Target: a TetR C-terminal domain-containing transcriptional regulator (Proteobacteria type) from Croceicoccus, possibly a single domain of it.

Target sequence: MYRYLDHRTADLAPAEAFIVAATRKWVGAVSKRKCPADAVASDFLDRGLMAGVGAFHRILTVLNVRARLRFGFAMEGCPLIAEGEALILSLLQERCSRAVTLQCIFGQEHVAEVCSAAIDDFNAALHVAGMPL

Starting minibinder: MIDIKIYRSKGNILIIIEGEFEVEVDDKEIKPLHVVIQKMPGGIYDVQEYDDDDDWYLYGRYYSIDEVPDAIKEVIEEAKKLI

Structure prediction before any mutation:
């Protein structure tokens, strides 16, 4: 998480930039009462990531509804990485501390496990698409 | 009214169903319908259905079509008629 706090969106690797952009579309769709999975589906299709749409939707849904902590998200086009975006990038890359981090976020083991499984599924889709973090 | 969008790529099928449905218990009641279905290679179905009462998506992963709840199978069959 903290590794991104001093970064701009222009400094992100291509896969990281895609994930931040997709996160902003997802959150924006929720704010407009539109389907967030649909909002990102075309971008995922274009990148060969269709296998990951369900997993991505699940990660963000669990964070949005079950997290005990609030995280900020930026609008599309914002040049700075928001706290929630940094969290998502960190969760996708961290293996050793992820379980502890998710337990802190959710406070419920079964919710943390659902989120952890969705993260694994999404990372697998990223790997197949040639977009590993 | 029900809207269905289908995305296909390399054995993955994403079905997005949005709309409203009537629940007729005592009086006519309109509830939101939002279902996200990901059919993956190997016959695996990930299903996320919005539950308006809990403001939450109910999640199920099914390892064959036979395991998919009948209500969700009906939604999939309706989606197939529109393809």
């Amino acid at each position: 998480m903290y590794r991104y706090l001093d970064h701009r969106t222009a400094d992100l690797a291509p896969a990281e930039a895609f994930i931040v952009a997709a996160t902003r579309k997802w959150v924006g769709a929720v704010s407009k009462r539109k389907c967030p999975a649909d909002a990102v589906a075309s971008d995922f299709l274009d990148r060969g990531l269709m296998a990951g749409v369900g997993a991505f939707h699940r990660i963000l849904t669990v964070l949005n509804v079950r997290a005990r902590l609030r995280f900020g998200f930026a609008m599309e086009g914002c040049p700075l990485i928001a706290e929630g975006e940094a969290l998502i990038l960190s969760l996708l890359q961290e293996r050793c501390s992820r379980a502890v981090t998710l337990q802190c976020i959710f406070g419920q083991e079964h919710v943390a496990e659902v989120c952890s499984a969705a993260i694994d599924d999404f990372n697998a889709a990223l790997h197949v698409a040639g977009m590993p973090l | 009214m029900i809207d269905i969008k289908i995305y296909r790529s390399k054995g993955n099928i994403l079905i997005i169903i949005e709309g409203e449905f009537e629940v007729e218990v005592d009086d006519k009641e309109i509830k939101p319908l939002h279902v996200v279905i990901q059919k993956m290679p190997g016959g695996i179905y990930d299903v996320q259905e919005y539950d308006d009462d809990d403001d939450w998506y109910l999640y199920g992963r099914y390892y064959s079509i036979d395991e998919v709840p009948d209500a969700i199978k009906e939604v999939i069959e309706e989606a197939k008629k529109l393809i």

All structures and binding outcomes here were predicted by computer, and none was measured in an experiment.

## Round 1

The binder received p.Leu14Phe and p.Arg61Tyr. Leu14, on strand 2, had rested against target Met50 and Val53, while Arg61, on strand 7, had formed a salt bridge with target Asp121. The pair was predicted to be deleterious and was dropped. Phe14 additionally reached target Ala37 and Ala41, but Tyr61 only grazed Asp121. Losing the charge pair may have outweighed the extra packing.

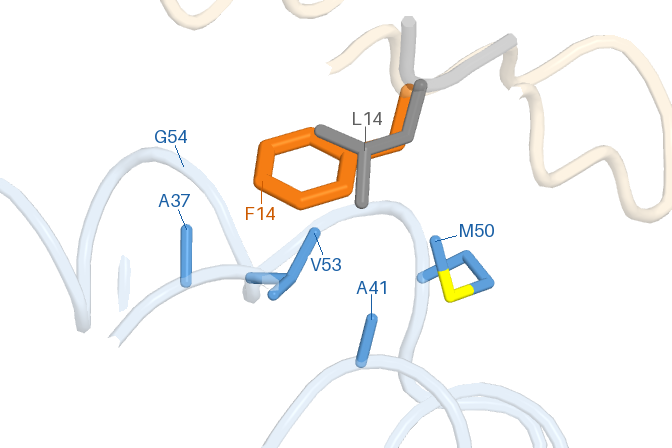
p.Leu14Phe (old side chain gray, new orange) with target Ala37, Ala41, Met50, Val53 and Gly54 (blue). Here and below, any dashes link polar atoms that lie close in one sampled model; the text follows the consensus of the predictions, so the two can differ.

## Round 2

Next came p.Tyr7His and p.Asn12Asp. Tyr7, on strand 1, had hydrogen-bonded to target Asp38 and lain against Ala41 and Met50; Asn12, on strand 2, had touched target Ala51. The modelled interaction got much weaker, and the starting design stayed. The variant could not be placed reliably, so a shortened ring and a charge beside a nonpolar patch remained only possible causes.

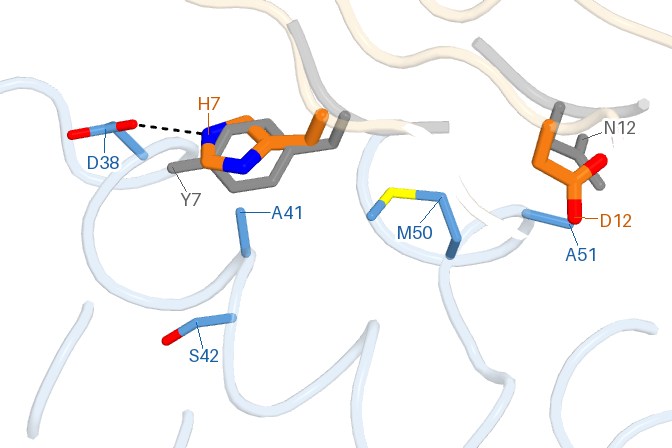
p.Tyr7His and p.Asn12Asp with target Asp38, Ala41, Ser42, Met50 and Ala51.

## Round 3

The replacement p.Glu18Met altered a strand 2 residue that had just brushed target Cys35. It was predicted to be neutral and was not kept. Methionine settled against the cysteine, a compatible nonpolar partner, but this contact apparently added little.

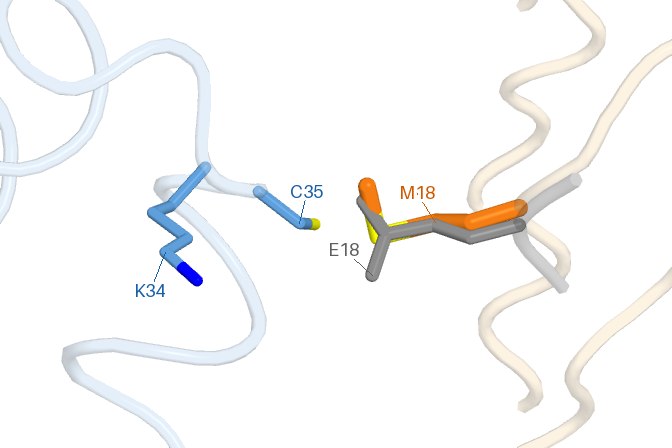
p.Glu18Met with target Lys34 and Cys35.

## Round 4

This round combined p.Leu14Thr and p.Tyr57Trp. Leu14 had contacted target Met50 and Val53, and Tyr57, on strand 7, target Thr61. By the score, the variant was level with the best design so far, which remained. Thr14 held only Met50, whereas Trp57 spread over target Arg58, Thr61, Val62 and Val114. A loss and a gain may have cancelled.

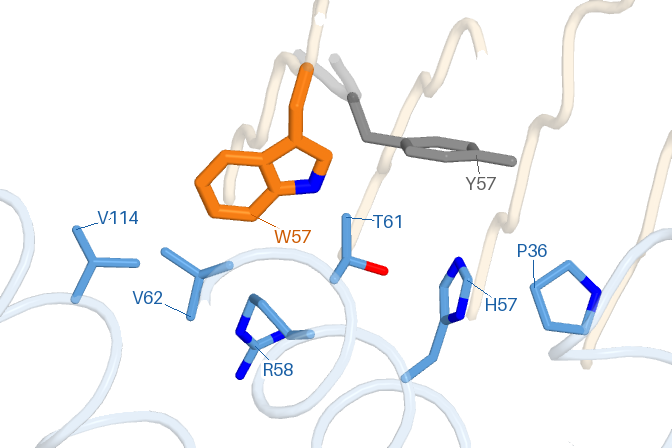
p.Tyr57Trp with target Pro36, His57, Arg58, Thr61, Val62 and Val114.

## Round 5

Here p.Tyr7Arg accompanied p.Asn12Asp, replacing the binder's contacts with target Asp38, Ala41 and Met50 (Tyr7) and Ala51 (Asn12). The variant was expected to be a weaker binder and was discarded. Again its position on the target was uncertain. Arginine could in principle pair with Asp38, but Asp12 was shared with round 2, so neither loss could be pinned on position 7.

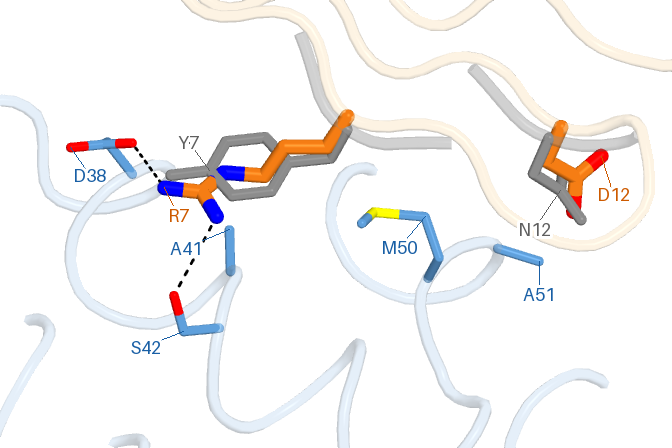
p.Tyr7Arg and p.Asn12Asp with target Asp38, Ala41, Ser42, Met50 and Ala51.

## Round 6

The binder took p.Leu14Phe with p.His34Arg. Leu14 had lain on target Met50 and Val53, and His34, on strand 5, against target Cys35. The combination was predicted to be beneficial and became the best design so far. Phe14 extended to Ala37 and Ala41, and Arg34 kept the Cys35 contact. Elsewhere, binder Asp46 and Asp53 formed salt bridges with target Arg58 and Arg33, respectively. The ring plausibly filled the nonpolar patch better, now with binder Arg61 intact, although neither replacement was tested alone.

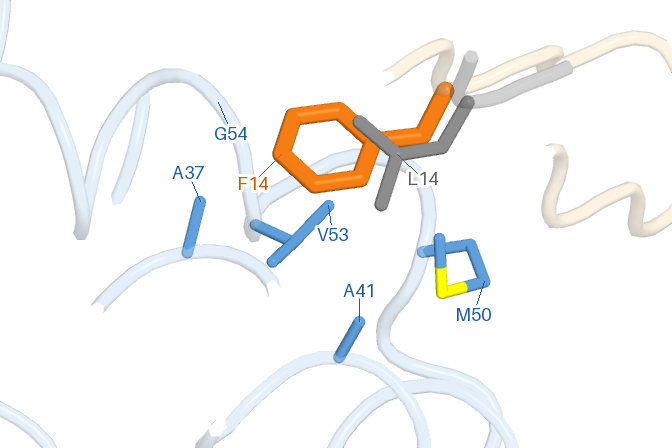
p.Leu14Phe with target Ala37, Ala41, Met50, Val53 and Gly54.

## Round 7

On strand 6, p.Gln48Asp replaced a residue that had hydrogen-bonded to the backbone of target Gly54 and leaned on Arg58. The modelled interaction got stronger, and Asp48 was carried forward. It formed a salt bridge with Arg58, which binder Asp46 now also rested against, while binder Tyr59 lost a hydrogen bond to that arginine. Surrounding the positive charge with carboxylates probably repaid the lost bonds.

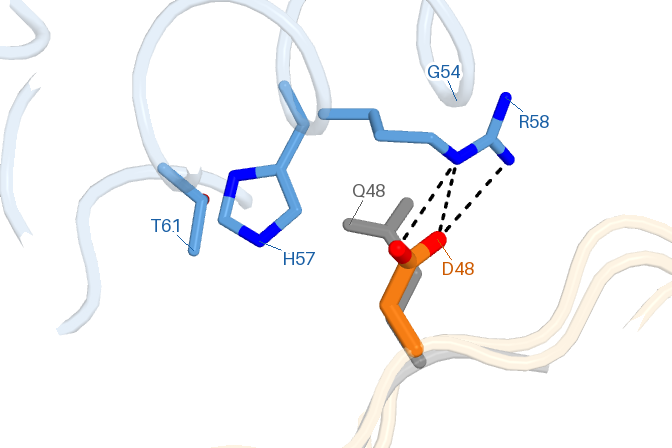
p.Gln48Asp with target Gly54, His57, Arg58 and Thr61.

## Round 8

The replacement p.Asp27Gly fell in a binder loop with no lasting hold on the target. The predicted effect was neutral, and Asp27 stayed. Glycine made no persistent contact either, consistent with a position outside the interface.

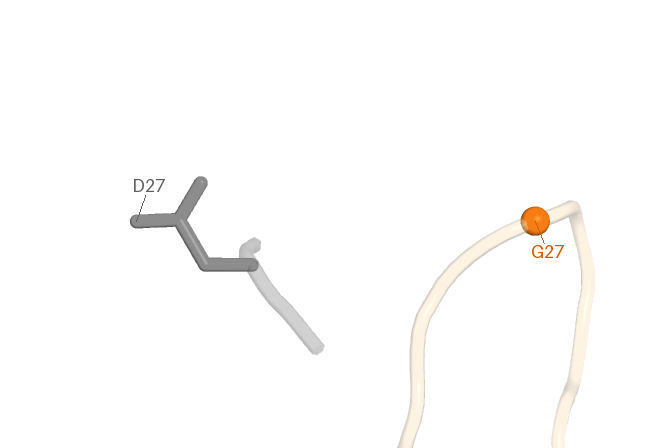
p.Asp27Gly, with the old binder laid onto the new pose and no target residue near enough to draw.

## Round 9

Both p.Ile16Val and p.Asp55Met were introduced. Ile16, on strand 2, had contacted target Ala37 and Asp38; Asp55, on strand 7, had made a backbone hydrogen bond to target Arg66. The variant was inferior by the score and was set aside. The shorter Val16 reached only Ala37, and Met55 had no stable partner. Either loss could have mattered.

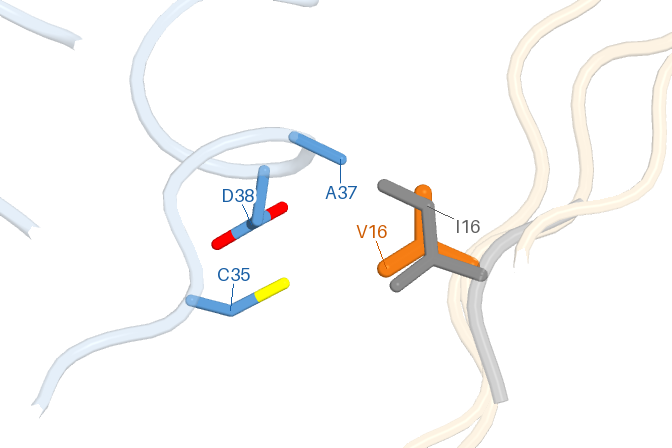
p.Ile16Val with target Cys35, Ala37 and Asp38.

## Round 10

This round paired p.Arg8Gln with p.Asp53Glu. Arg8, on strand 1, had grazed target Leu45, and loop residue Asp53 by now had no regular partner. The variant was expected to be a stronger binder, and both replacements were retained. Gln8 still only grazed Leu45 and Glu53 stayed free, so their own contacts did not explain the gain. Binder Tyr50 did acquire a hydrogen bond to target His57.

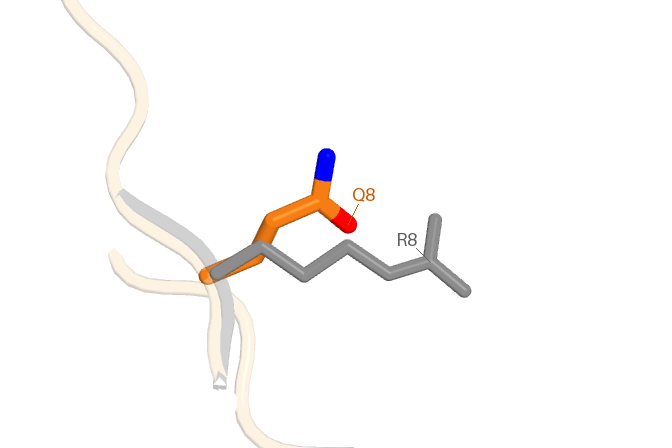
p.Arg8Gln, with no target residue near enough to draw.

## Round 11

The replacements were p.Asp46Glu and p.Asp54Trp. Asp46, on strand 6, had lain against target Arg58 in a salt bridge, close to the like-charged Asp121; loop residue Asp54 had touched target Val65. The pair was predicted to be strongly deleterious and was rejected. Glu46 kept the bridge but not the packing, and Trp54 met target Cys35 and Pro36 instead of Val65. Binder Tyr57 lost target Thr61 and Val62, suggesting that this side of the interface had shifted.

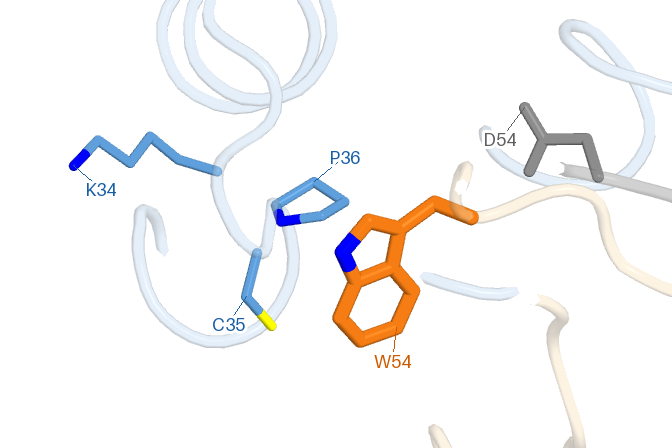
p.Asp54Trp with target Lys34, Cys35 and Pro36, the old binder laid onto the new pose.

## Round 12

On strand 6, p.Glu49Met changed a residue with no consistent target contact. The design was superior by the score and became the best design so far. Met49 did not engage the target either, leaving the gain unexplained by contacts. An effect on the binder's own sheet or charge was conceivable.

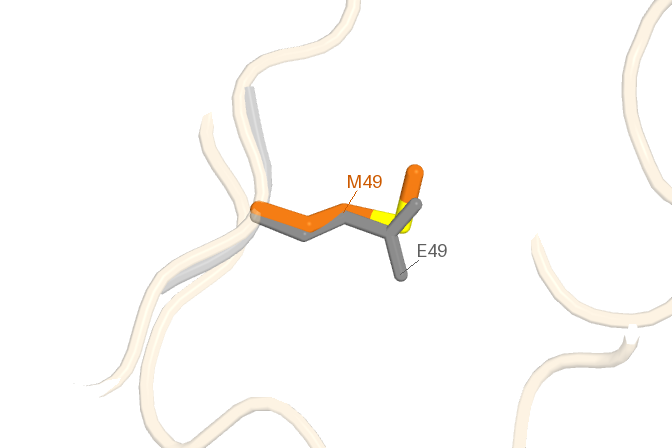
p.Glu49Met, with no target residue near enough to draw.

## Round 13

The replacement p.Ile16His altered the side chain lying against target Ala37 and Asp38. The modelled interaction became far weaker, so isoleucine stayed. His16 touched target Cys35 instead, binder Glu18 lost that cysteine, and binder Phe14 lost target Ala41 and Met50. A polar ring probably fitted poorly where the branched aliphatic chain had sat, unsettling its neighbours.

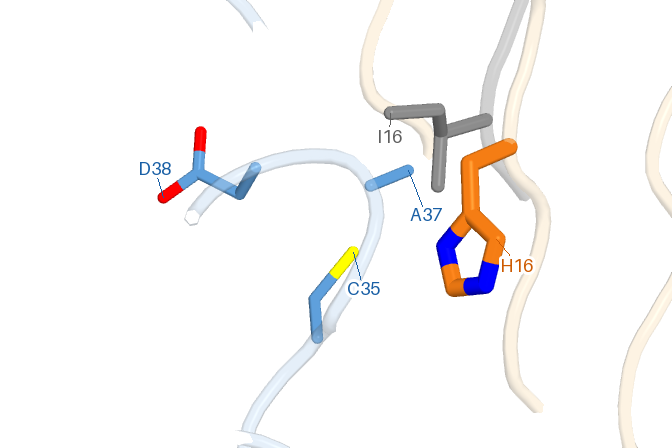
p.Ile16His with target Cys35, Ala37 and Asp38.

## Round 14

Next, p.Phe14Tyr was combined with p.Tyr59Gly. Phe14 had covered target Ala37, Ala41, Met50, Val53 and Gly54; Tyr59, on strand 7, had lain against target Arg58 and Val114. A much weaker binder was expected, and neither replacement was kept. Tyr14 retained all but Gly54, while Gly59 lost hold of the target. Removing that ring seemed the likelier cause, though a hydroxyl in the nonpolar patch might also have been costly.

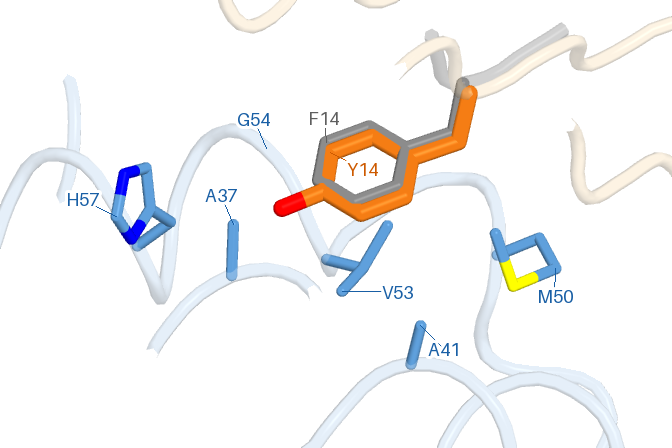
p.Phe14Tyr with target Ala37, Ala41, Met50, Val53, Gly54 and His57.

## Round 15

The binder received p.Asp55Gly and p.Asp66Glu. Asp55 by then only skimmed target Val65, and loop residue Asp66 had no sustained contact. Together they were predicted to be beneficial and were carried forward. Gly55 lightly brushed target Val65 and Arg66, and Glu66 remained free. These contacts did not account for the gain; glycine may have eased the turn into strand 7.

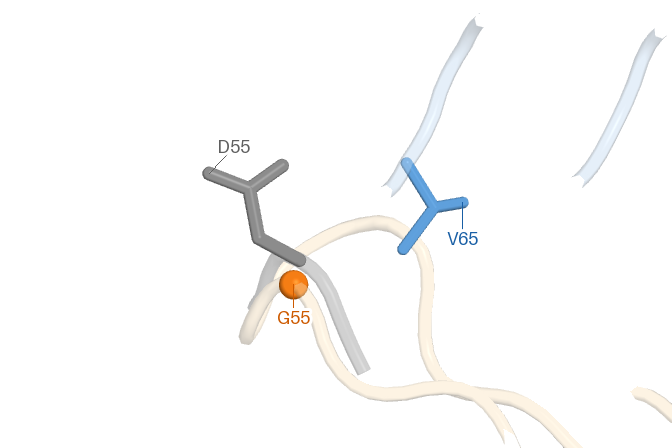
p.Asp55Gly with target Val65.

## Round 16

This round introduced p.Tyr7Lys and p.Ile16Lys. Tyr7 had hydrogen-bonded to target Asp38 and touched Ala41, while Ile16 had contacted Ala37 and Asp38. The variant was far inferior by the score and was dropped. No dependable binding arrangement emerged. Although lysines could complement Asp38, flexible charged chains presumably could not replace the original packing.

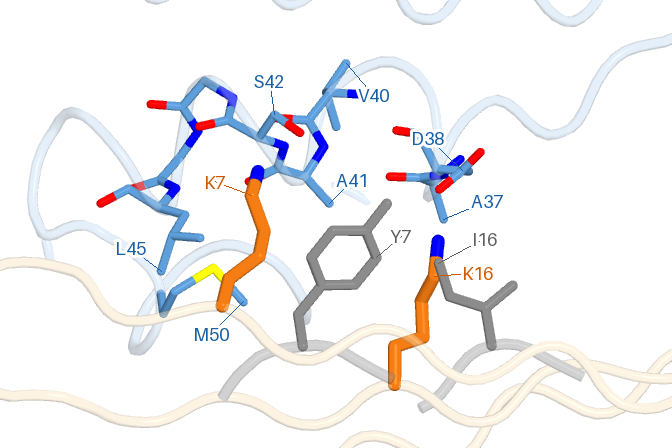
p.Tyr7Lys and p.Ile16Lys, laid onto the earlier design's pose, with target Ala37, Asp38, Val40 through Leu45, and Met50.

## Round 17

In a binder loop, p.Asp52Trp replaced a residue in marginal contact with target Val65. The modelled interaction weakened, and Asp52 was retained. Trp52 lay against target Trp26, Thr61, Asn64 and Val65, so the added contacts did not explain the outcome. The loop may have preferred aspartate for its own shape.

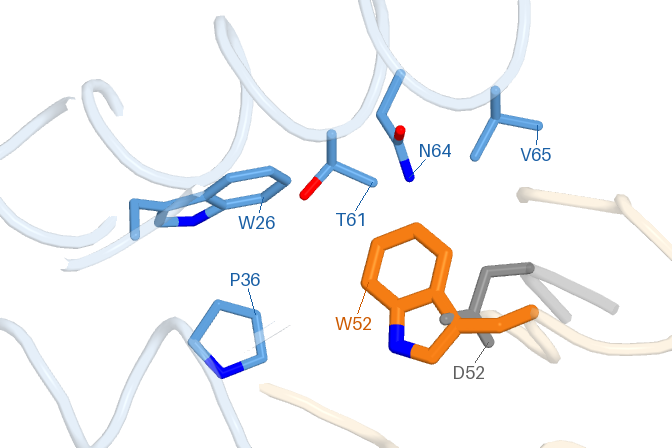
p.Asp52Trp with target Trp26, Pro36, Thr61, Asn64 and Val65.

## Round 18

Here p.Asp52Ser came with p.Tyr59Phe. Asp52 had skimmed target Val65, and Tyr59 had rested on target Arg58 and Val114. The pair was predicted to be highly deleterious and was not adopted. Ser52 had no lasting contact, Phe59 kept only Val114, and binder Asp48 no longer lay against Arg58. A looser grip on that arginine was a plausible cause.

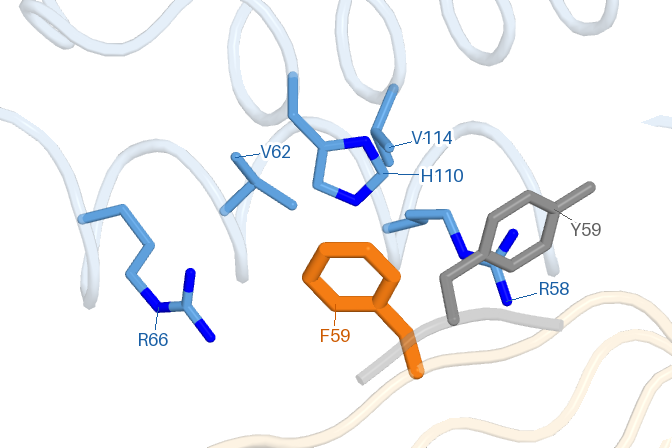
p.Tyr59Phe with target Arg58, Val62, Arg66, His110 and Val114.

## Round 19

The replacement p.Tyr59Phe was made alone, removing the hydroxyl from the ring beside target Arg58 and Val114. The variant was expected to be a weaker binder, so tyrosine stayed. Phe59 kept both contacts and added target Thr61 and Val62, but binder Gln38 lost its hydrogen bond to the backbone of target Ala51. The hydroxyl may have helped seat the binder. The larger loss in round 18 suggested that Ser52 had carried a further cost.

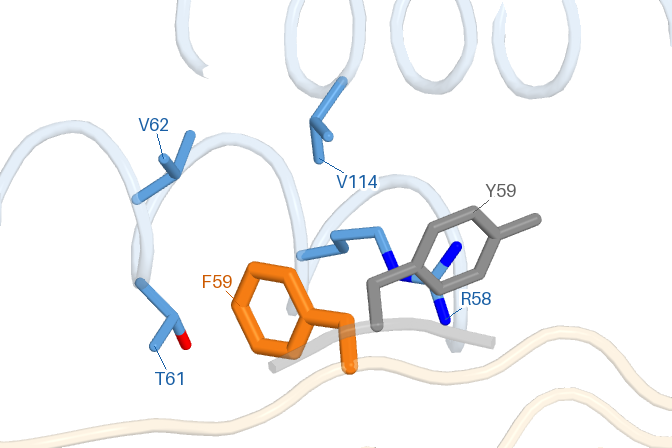
p.Tyr59Phe with target Arg58, Thr61, Val62 and Val114.

## The resulting design

The best design overall came from round 15 and carried p.Arg8Gln, p.Leu14Phe, p.His34Arg, p.Gln48Asp, p.Glu49Met, p.Asp53Glu, p.Asp55Gly and p.Asp66Glu. It was expected to be a far stronger binder than the start, with a confidently modelled interface.

Final sequence: MIDIKIYQSKGNIFIIIEGEFEVEVDDKEIKPLRVVIQKMPGGIYDVDMYDDEDGWYLYGRYYSIEEVPDAIKEVIEEAKKLI

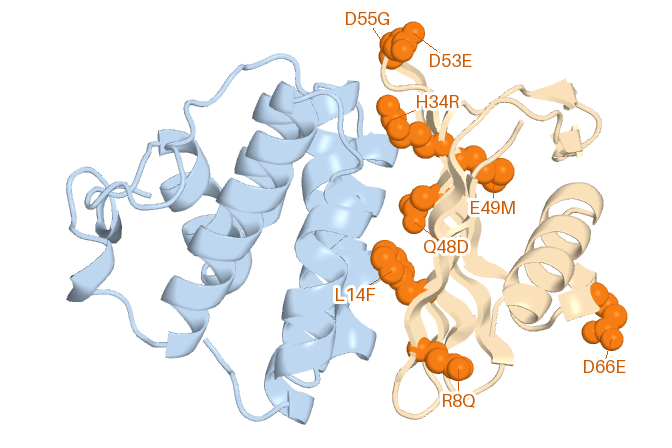
The final complex, with the target pale blue, the binder pale orange and side chains differing from the start as orange spheres.

## What the predictions favored

Against target Ala37, Ala41, Met50 and Val53, the predictions favored nonpolar packing from binder Phe14 and Ile16. Binder Tyr7 and Lys5 held the adjacent Asp38 by a hydrogen bond and a salt bridge, and binder Gln38 hydrogen-bonded to the target backbone at Met50, Ala51 and Gly54.

At target Arg58, they favored short acidic side chains at binder positions 46 and 48, the latter supported by a single replacement, and tyrosine rather than phenylalanine at 59. Binder Tyr57 covered target Thr61 and Val62, Tyr50 bonded to target His57, and Arg61 paired with target Asp121.

The predictions argued against histidine at binder position 16, tryptophan at 52 and loss of the ring at 59. They also disfavored variants that replaced Tyr7, Asn12, Asp46, Asp54 or Arg61, although these were changed only in pairs. Extra contacts alone did not ensure stronger predicted binding, and several gains came from positions with little or no target contact.